Engineer: A tyrosine on one of the target's strands stands out at this site, among hydrophobic and charged neighbors. The target is a flagellar basal body-associated FliL family protein from Acetobacteraceae, possibly just one domain, and the design is a 63-residue minibinder.

Target: MAAALIPAVLAPLHAAQAAEAPKKEFEYVTLGDFTVNLPAASRRMSYVVVSVTLETQAAQTQQFKDLSPRLKQAVLQRLMAMSERQELRPGRTDPTTLRDNLFDSLARIQEEGLKDVVITRLIHS

Starting design: GAEVLEDLDEFARRAEEEGVEGAAALLPPGQRSAFLRYLERPSNRRLFEQRVREFREERERRR

Structure prediction before any mutation:
């Protein structure tokens, strides 16, 4: 009587699939929405809404959450400066420049674990 | 106006229902190309795809 117990060798292969699942190397910290007035030469006030999310290394995500009030202030201050330089007007908002400006400001507060800055909304009035 | 995706969440919600191409086809031509350029940046793409998954999970929880 041949004992065909070959299936026992295959059982270890099933266990490996859980260890192969993609890891959360990156996490996201939502800083929220920022409304910035655009200096207008016209008779109408205009503004832009910018929504910002951080892509962080998982190991430092909590540090970014703890710093959130300070990070929000830095984002707002940088956006106000960019608005004064006319860099946030419709048709003149370079997404790479916007991202780079925000990244630079935030990295001065916490560089370790800051992988990227993601602009999730950009709405002009 | 069409240099950046106006609302990532709205587009991700549509993409969960229609697929990325179906959602892109509903955009005006200028916004369509701007959206595709936006997704060329890996971090934007990763967050977009995570938002699509989150909307899928929300829909499944409503049952």
């Amino acid at each position: 009587m041949a004992a065909a117990l070959i299936p026992a060798v295959l059982a270890p292969l099933h266990a490996a699939q859980a260890a192969e699942a993609p890891k959360k190397e990156f996490e996201y910290v939502t800083l929220g929405d920022f409304t910035v007035n655009l200096p207008a030469a016209s008779r109408r006030m205009s503004y832009v809404v910018v929504s910002v999310t951080l892509e962080t290394q998982a190991a430092q995500t909590q540090q970014f959450k703890d710093l959130s009030p300070r990070l929000k202030q830095a984002v707002l201050q940088r956006l106000m400066a960019m608005s004064e330089r006319q860099e946030l007007r419709p048709g003149r908002t370079d997404p790479t420049t916007l991202r780079d400006n925000l990244f630079d400001s935030l990295a001065r507060i916490q560089e370790e674990g800051l992988k990227d800055v993601v602009i999730t909304r950009l709405i002009h009035s | 106006g069409a240099e950046v995706l106006e609302d990532l969440d709205e587009f991700a919600r549509r993409a969960e229902e229609e697929g990325v191409e179906g959602a892109a086809a509903l955009l005006p031509p200028g916004q369509r190309s701007a959206f595709l350029r936006y997704l060329e940046r890996p971090s934007n793409r990763r967050l977009f795809e995570q938002r699509v998954r989150e909307f899928r999970e929300e829909r499944e929880r409503r049952r």

How do they fit together?

Analyst: Every structure and binding effect here is a computer prediction, not a measurement. The binder's first strand runs along the target's strand around Leu122, and binder Leu8 and Tyr38 hydrogen-bond to the backbone of target Thr120 and Ile119, respectively. The binder's fourth helix covers that tyrosine, Tyr28, and reaches the target's acidic Glu55 and Asp116.

Engineer: What does A2P+L26A do to the binder?

Analyst: This variant is predicted to bind much more tightly and becomes the current lead. Neither position 2, in the opening loop, nor position 26, in the second helix, keeps a consistent contact with the target before or after. Proline may stiffen the approach to the first strand, but the contacts don't explain the gain or tell us which mutation matters.

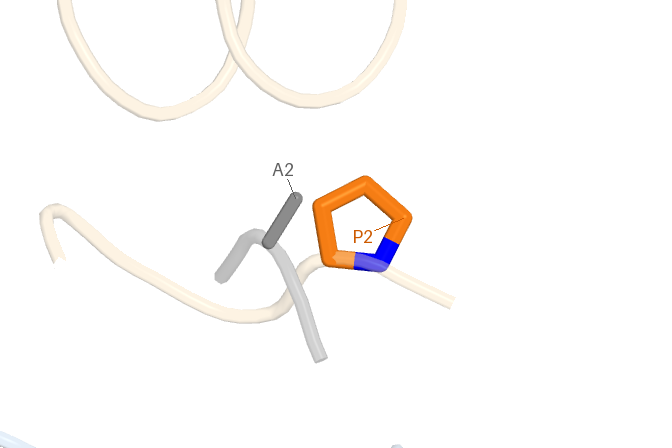
A2P, with no target residue near enough to draw; close-ups show old side chains in gray, new ones in orange and target residues in blue. Only one of the repeated predictions is pictured each time, with dashes for its possible hydrogen bonds; the text goes by what most predictions agree on, which may be fewer bonds.

Engineer: What about E3R+L47S?

Analyst: It is strongly disfavored by the calculation, and no reliable bound arrangement emerges. In the current lead, binder Glu3 hydrogen-bonds to target His124, while binder Leu47 rests against target Tyr28, Thr53 and Val118. Reversing the first residue's charge could hurt, as could putting a small polar serine on that largely hydrophobic patch.

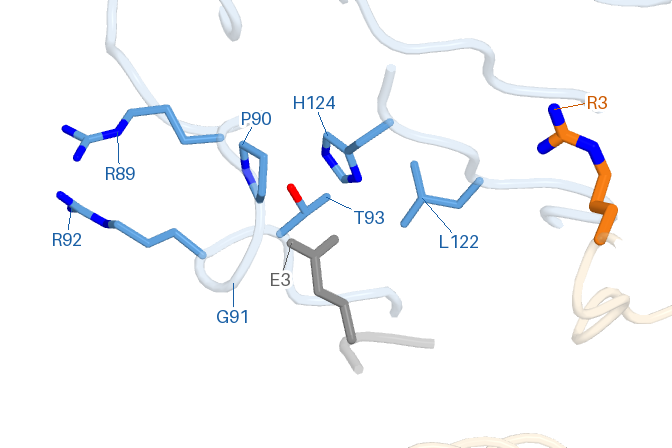
E3R laid onto the earlier design's pose, with target residues including Pro90, Leu122 and His124.

Engineer: And L47V alone?

Analyst: Predicted affinity is about the same, so the current lead keeps leucine. Valine still meets target Tyr28 and Val118 but no longer reaches Thr53. A shorter hydrophobic side chain apparently covers enough of the patch.

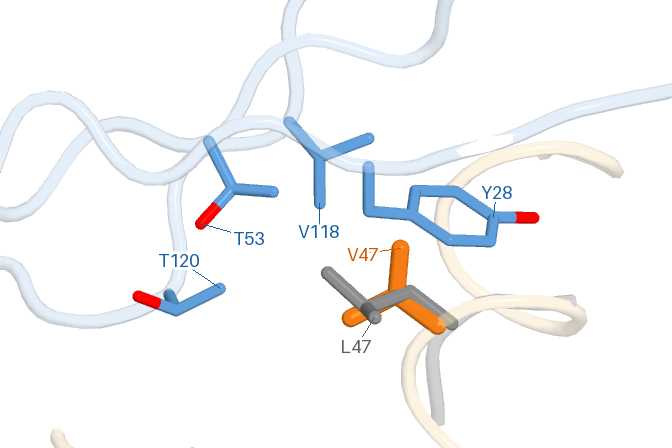
L47V with target Tyr28, Thr53, Val118 and Thr120.

Engineer: How does L5I+F11L fare?

Analyst: It is predicted to strengthen binding, and both mutations enter the current lead. Binder Leu5, in the first strand, only grazes target Leu122, and isoleucine brushes Thr120 as well. Position 11, in the first helix, stays off the target. Isoleucine's branching near the backbone suits strands, which may help, though neither mutation can be credited separately.

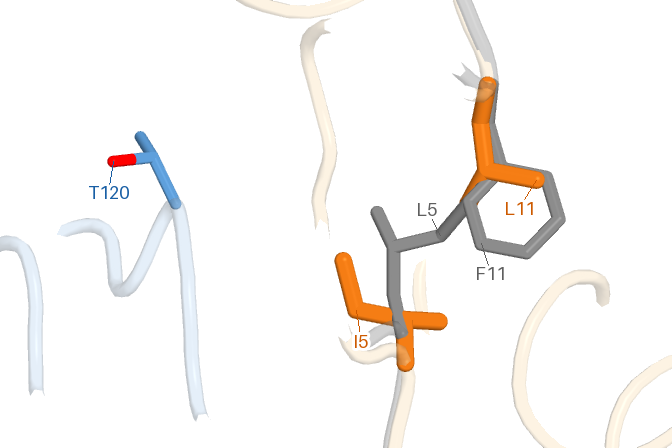
L5I+F11L with target Thr120.

Engineer: What happens with P2A+F55Y?

Analyst: That variant is expected to be a weaker binder and is set aside. In the current lead, binder Pro2 now leans on target Gly91, a contact alanine loses. Binder position 55, in the fourth helix, doesn't engage the target with either ring. The loss fits a useful role for proline, but tyrosine's added hydroxyl could also disturb the binder itself.

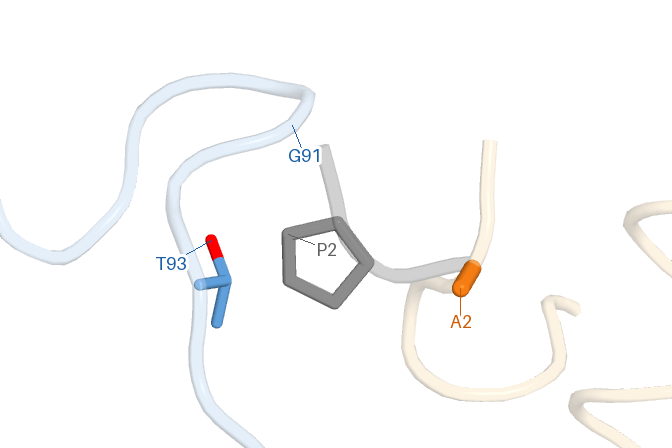
P2A with target Gly91 and Thr93.

Engineer: What is the call on G1R+R46A?

Analyst: Predicted affinity is far lower. Binder Arg46, on the fourth helix, lies against target Phe26 and forms a salt bridge with Glu55. Alanine gives up both and merely skims Tyr28. At the binder's tip, Arg1 loses glycine's faint touch on target Gly91. Losing Arg46 seems the likelier cause, since its long chain and positive end suit an aromatic ring beside an acid, but the two effects aren't separated.

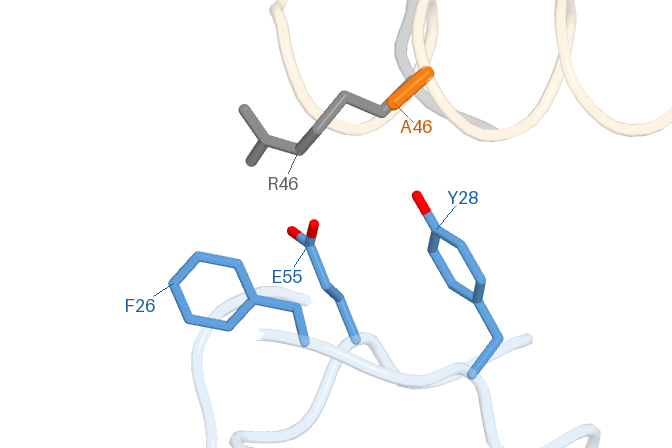
R46A with target Phe26, Tyr28 and Glu55.

Engineer: And E6K+R51P?

Analyst: The pair is predicted to weaken binding greatly, leaving the binder's placement uncertain. Binder Glu6 pairs through its backbone with target Leu122, which lysine could in principle do too, despite its opposite charge. Binder Arg51 has no lasting target contact, but it sits in the fourth helix. Proline lacks the backbone hydrogen a helix needs and may distort that binding surface.

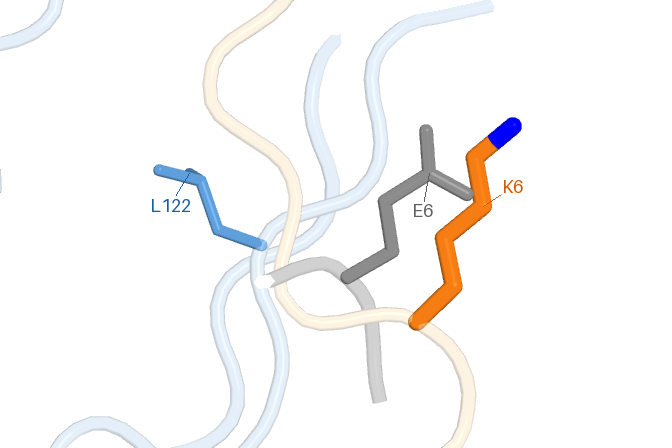
E6K with target Leu122.

Engineer: How about S43R+R51S?

Analyst: This variant is predicted to bind much more weakly, again without a dependable docked structure. Binder Ser43, in the fourth helix, nestles against target Asp116 and hydrogen-bonds to it and Glu55. Arginine would complement those acids in charge but may be too large for the space. The mutation at 51, away from the target, could contribute too.

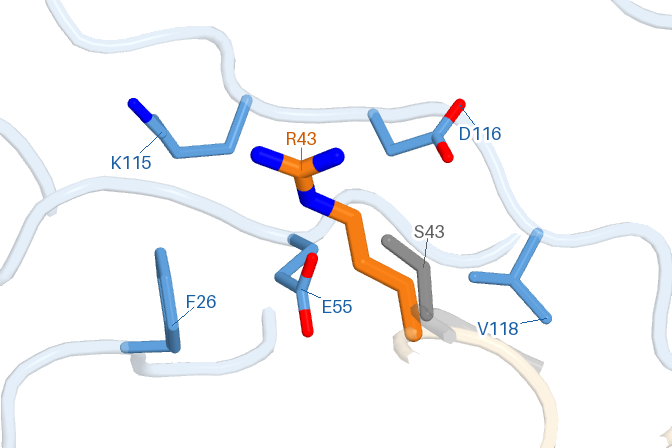
S43R laid onto the earlier design's pose, with target residues including Glu55, Asp116 and Val118.

Engineer: What does S43W do by itself?

Analyst: It is heavily disfavored by the calculation, which finds no convincing way to seat the binder. Here position 43 alone is responsible. A bulky ring replaces the little hydroxyl next to target Glu55 and Asp116, suggesting crowding, lost hydrogen bonds or both.

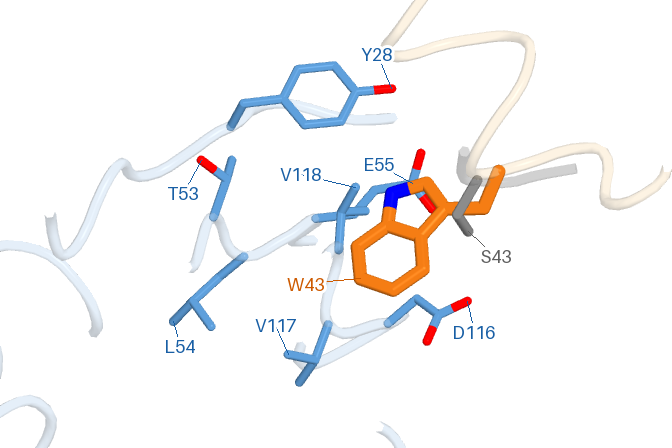
S43W laid onto the earlier design's pose, with target residues including Thr53, Glu55 and Asp116.

Engineer: Where does I5L+N44D land?

Analyst: It is expected to be a much weaker binder. Locally it looks attractive: binder Leu5 gains packing and a backbone hydrogen bond with target Leu122, and Asp44, in the fourth helix, trades asparagine's light touch on target Val118 for a salt bridge with Arg99. However, binder Val4 leaves target Pro95, Glu6 loses its backbone bond to Leu122, and Ser43 loses its bond to Glu55. The new contacts may come at the price of shifting the wider interface.

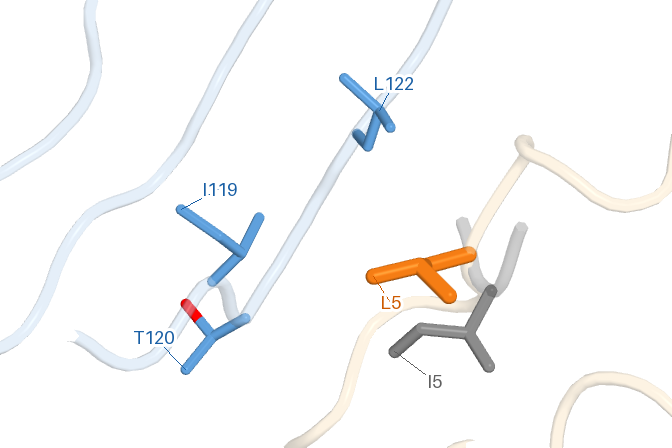
I5L with target Ile119, Thr120 and Leu122.

Engineer: What about L8D?

Analyst: Predicted affinity is lower. Binder Leu8, at the start of the first helix, lies against target Thr120 and shares a backbone hydrogen bond with it, whereas aspartate drops away. Binder Glu6 and Tyr38 lose their bonds to the target backbone, and Val4 leaves Pro95. New packing against target Arg121 and Val118 doesn't make up for this. Leucine's hydrophobic bulk probably holds the strand pairing in place, while a charged group prefers water.

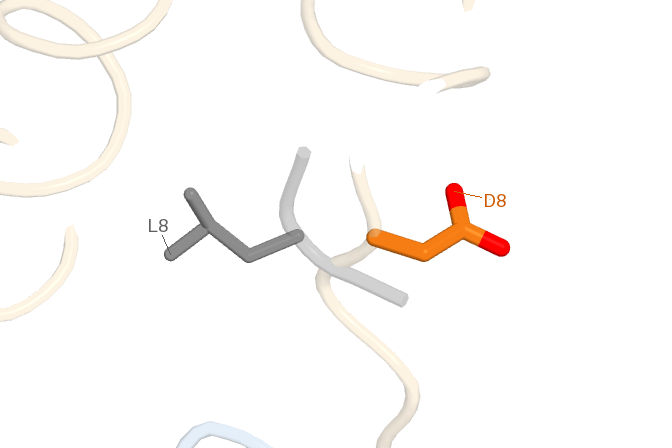
L8D with the old binder laid onto the new pose and no target residue near enough to draw.

Engineer: And E6I?

Analyst: It is predicted to bind more tightly and becomes the current lead. Position 6 keeps its backbone bond to target Leu122, and the changes appear around it. Binder Glu3 gains a backbone bond to target His124, and Ile5 gains one to Leu122, while Val4 moves from target Pro95 and Leu122 to Ile123. Isoleucine favors an extended backbone more than glutamate does, so it plausibly helps the strands pair over a longer stretch.

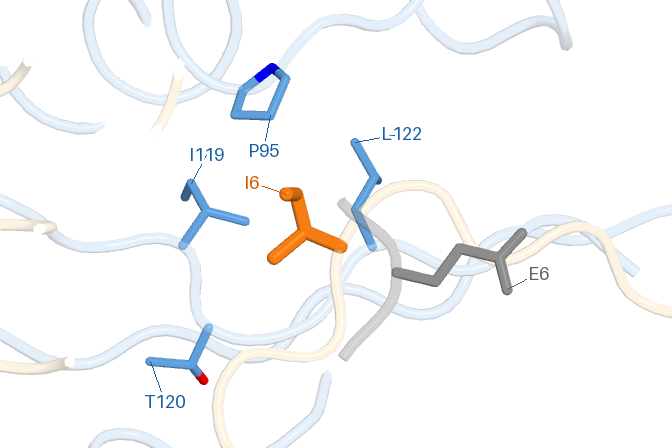
E6I with target Pro95, Ile119, Thr120 and Leu122.

Engineer: What comes of E10A+S43A?

Analyst: Predicted binding is essentially unchanged, and the current lead stays. Position 10, in the first helix, is clear of the target either way. Binder Ala43 still sits against target Asp116 but cannot make serine's hydrogen bonds to it and Glu55. Those bonds look dispensable, unless E10A masks a cost.

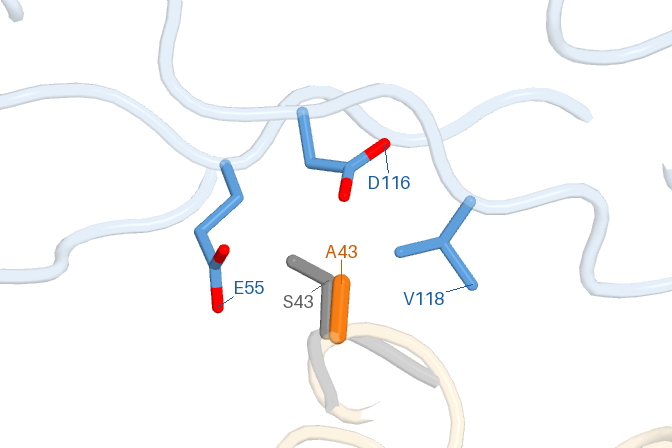
S43A with target Glu55, Asp116 and Val118.

Engineer: How does D7E compare?

Analyst: The calculation rates it about level, so it isn't kept. Binder Asp7, in the first strand, now has only glancing contact with target Thr120 and Arg121. The longer glutamate settles against Arg121, and binder Ile6 gains packing with Arg121 and Leu122. These extra contacts bring no evident predicted benefit.

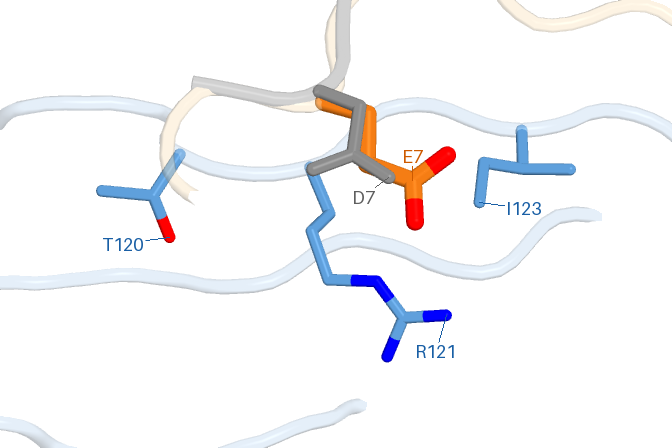
D7E with target Thr120, Arg121 and Ile123.

Engineer: And D7E+Q50L?

Analyst: It too is expected to bind about as well as the current lead. Binder Glu7 forms a salt bridge with target Arg121, and Leu50, on the fourth helix, rests on target Tyr28 as glutamine does. Binder Ile5 also reaches target His124, and Ile6 reaches Pro95 and Thr120. The salt bridge may add little because water competes for both charges.

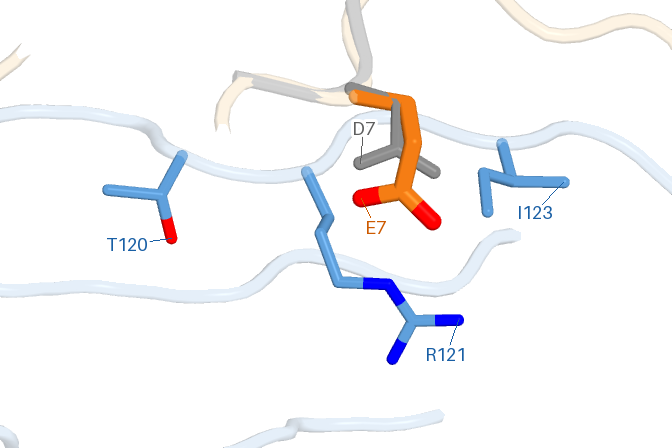
D7E with target Thr120, Arg121 and Ile123.

Engineer: What does S43A do on its own?

Analyst: Predicted affinity holds steady, and serine stays. Alanine again keeps the contact with target Asp116 while dropping the hydrogen bonds to it and Glu55. Set beside tryptophan and arginine, this suggests that small size matters more at binder position 43 than hydrogen bonding.

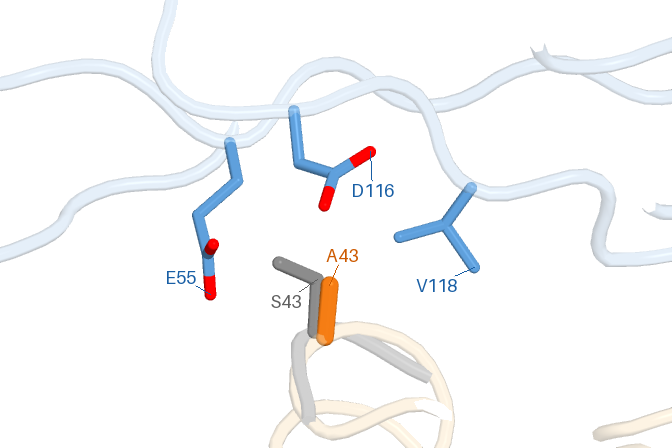
S43A with target Glu55, Asp116 and Val118.

Engineer: And Q50L on its own?

Analyst: It is neither favored nor disfavored by the calculation, and isn't adopted. Both side chains lie against target Tyr28. Glutamine's carbon stem may already give the ring the cover that leucine offers.

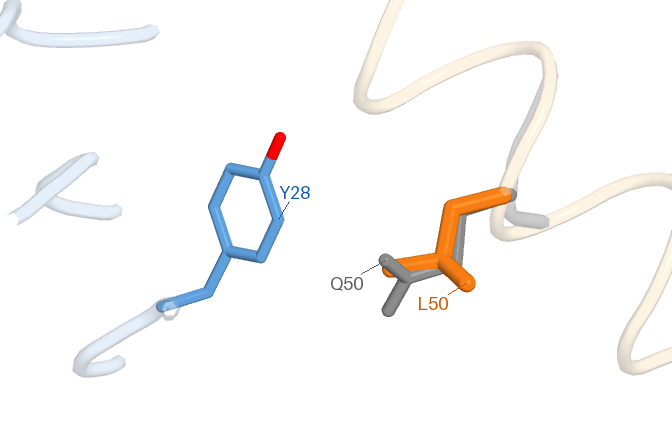
Q50L with target Tyr28.

Engineer: Which design comes out best overall?

Analyst: The one carrying A2P+L5I+E6I+F11L+L26A. It is predicted to bind much more tightly than the starting design, with a confidently modelled interface.

Final design: GPEVIIDLDELARRAEEEGVEGAAAALPPGQRSAFLRYLERPSNRRLFEQRVREFREERERRR

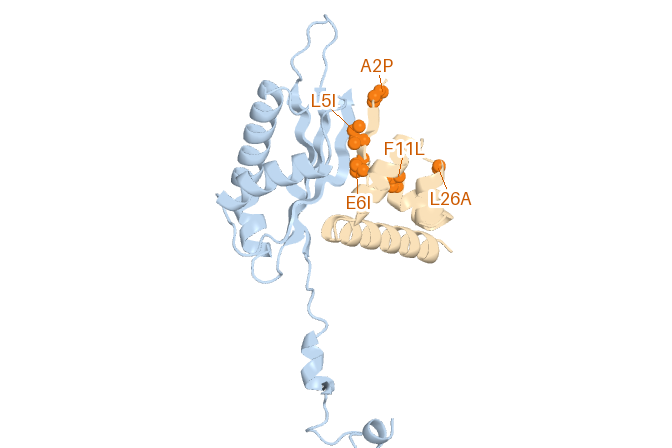
The whole final complex, with the target in pale blue, the binder in pale orange and side chains that differ from the start as orange spheres.

Engineer: So what does this target want from a binder?

Analyst: The predictions favor a strand that pairs with the target backbone at Thr120, Leu122 and His124. On the binder, that means strand-friendly isoleucine at 6, probably also at 5, followed by hydrophobic Leu8. Proline at 2 appears in the favored designs, though its effect is never isolated. Binder Tyr38 and Arg41 also hold target Ile119 and Asp116, respectively, but neither is varied.

On the fourth helix, the predictions favor serine or alanine at 43, probably arginine at 46 for target Phe26 and Glu55, and leucine or valine at 47 for Tyr28 and Val118. Glutamine and leucine serve equally at 50. They argue against bulk at 43 and aspartate at 8 and, less certainly because the mutations are paired, against serine at 47, proline at 51 and new salt bridges that come with a disrupted strand pairing.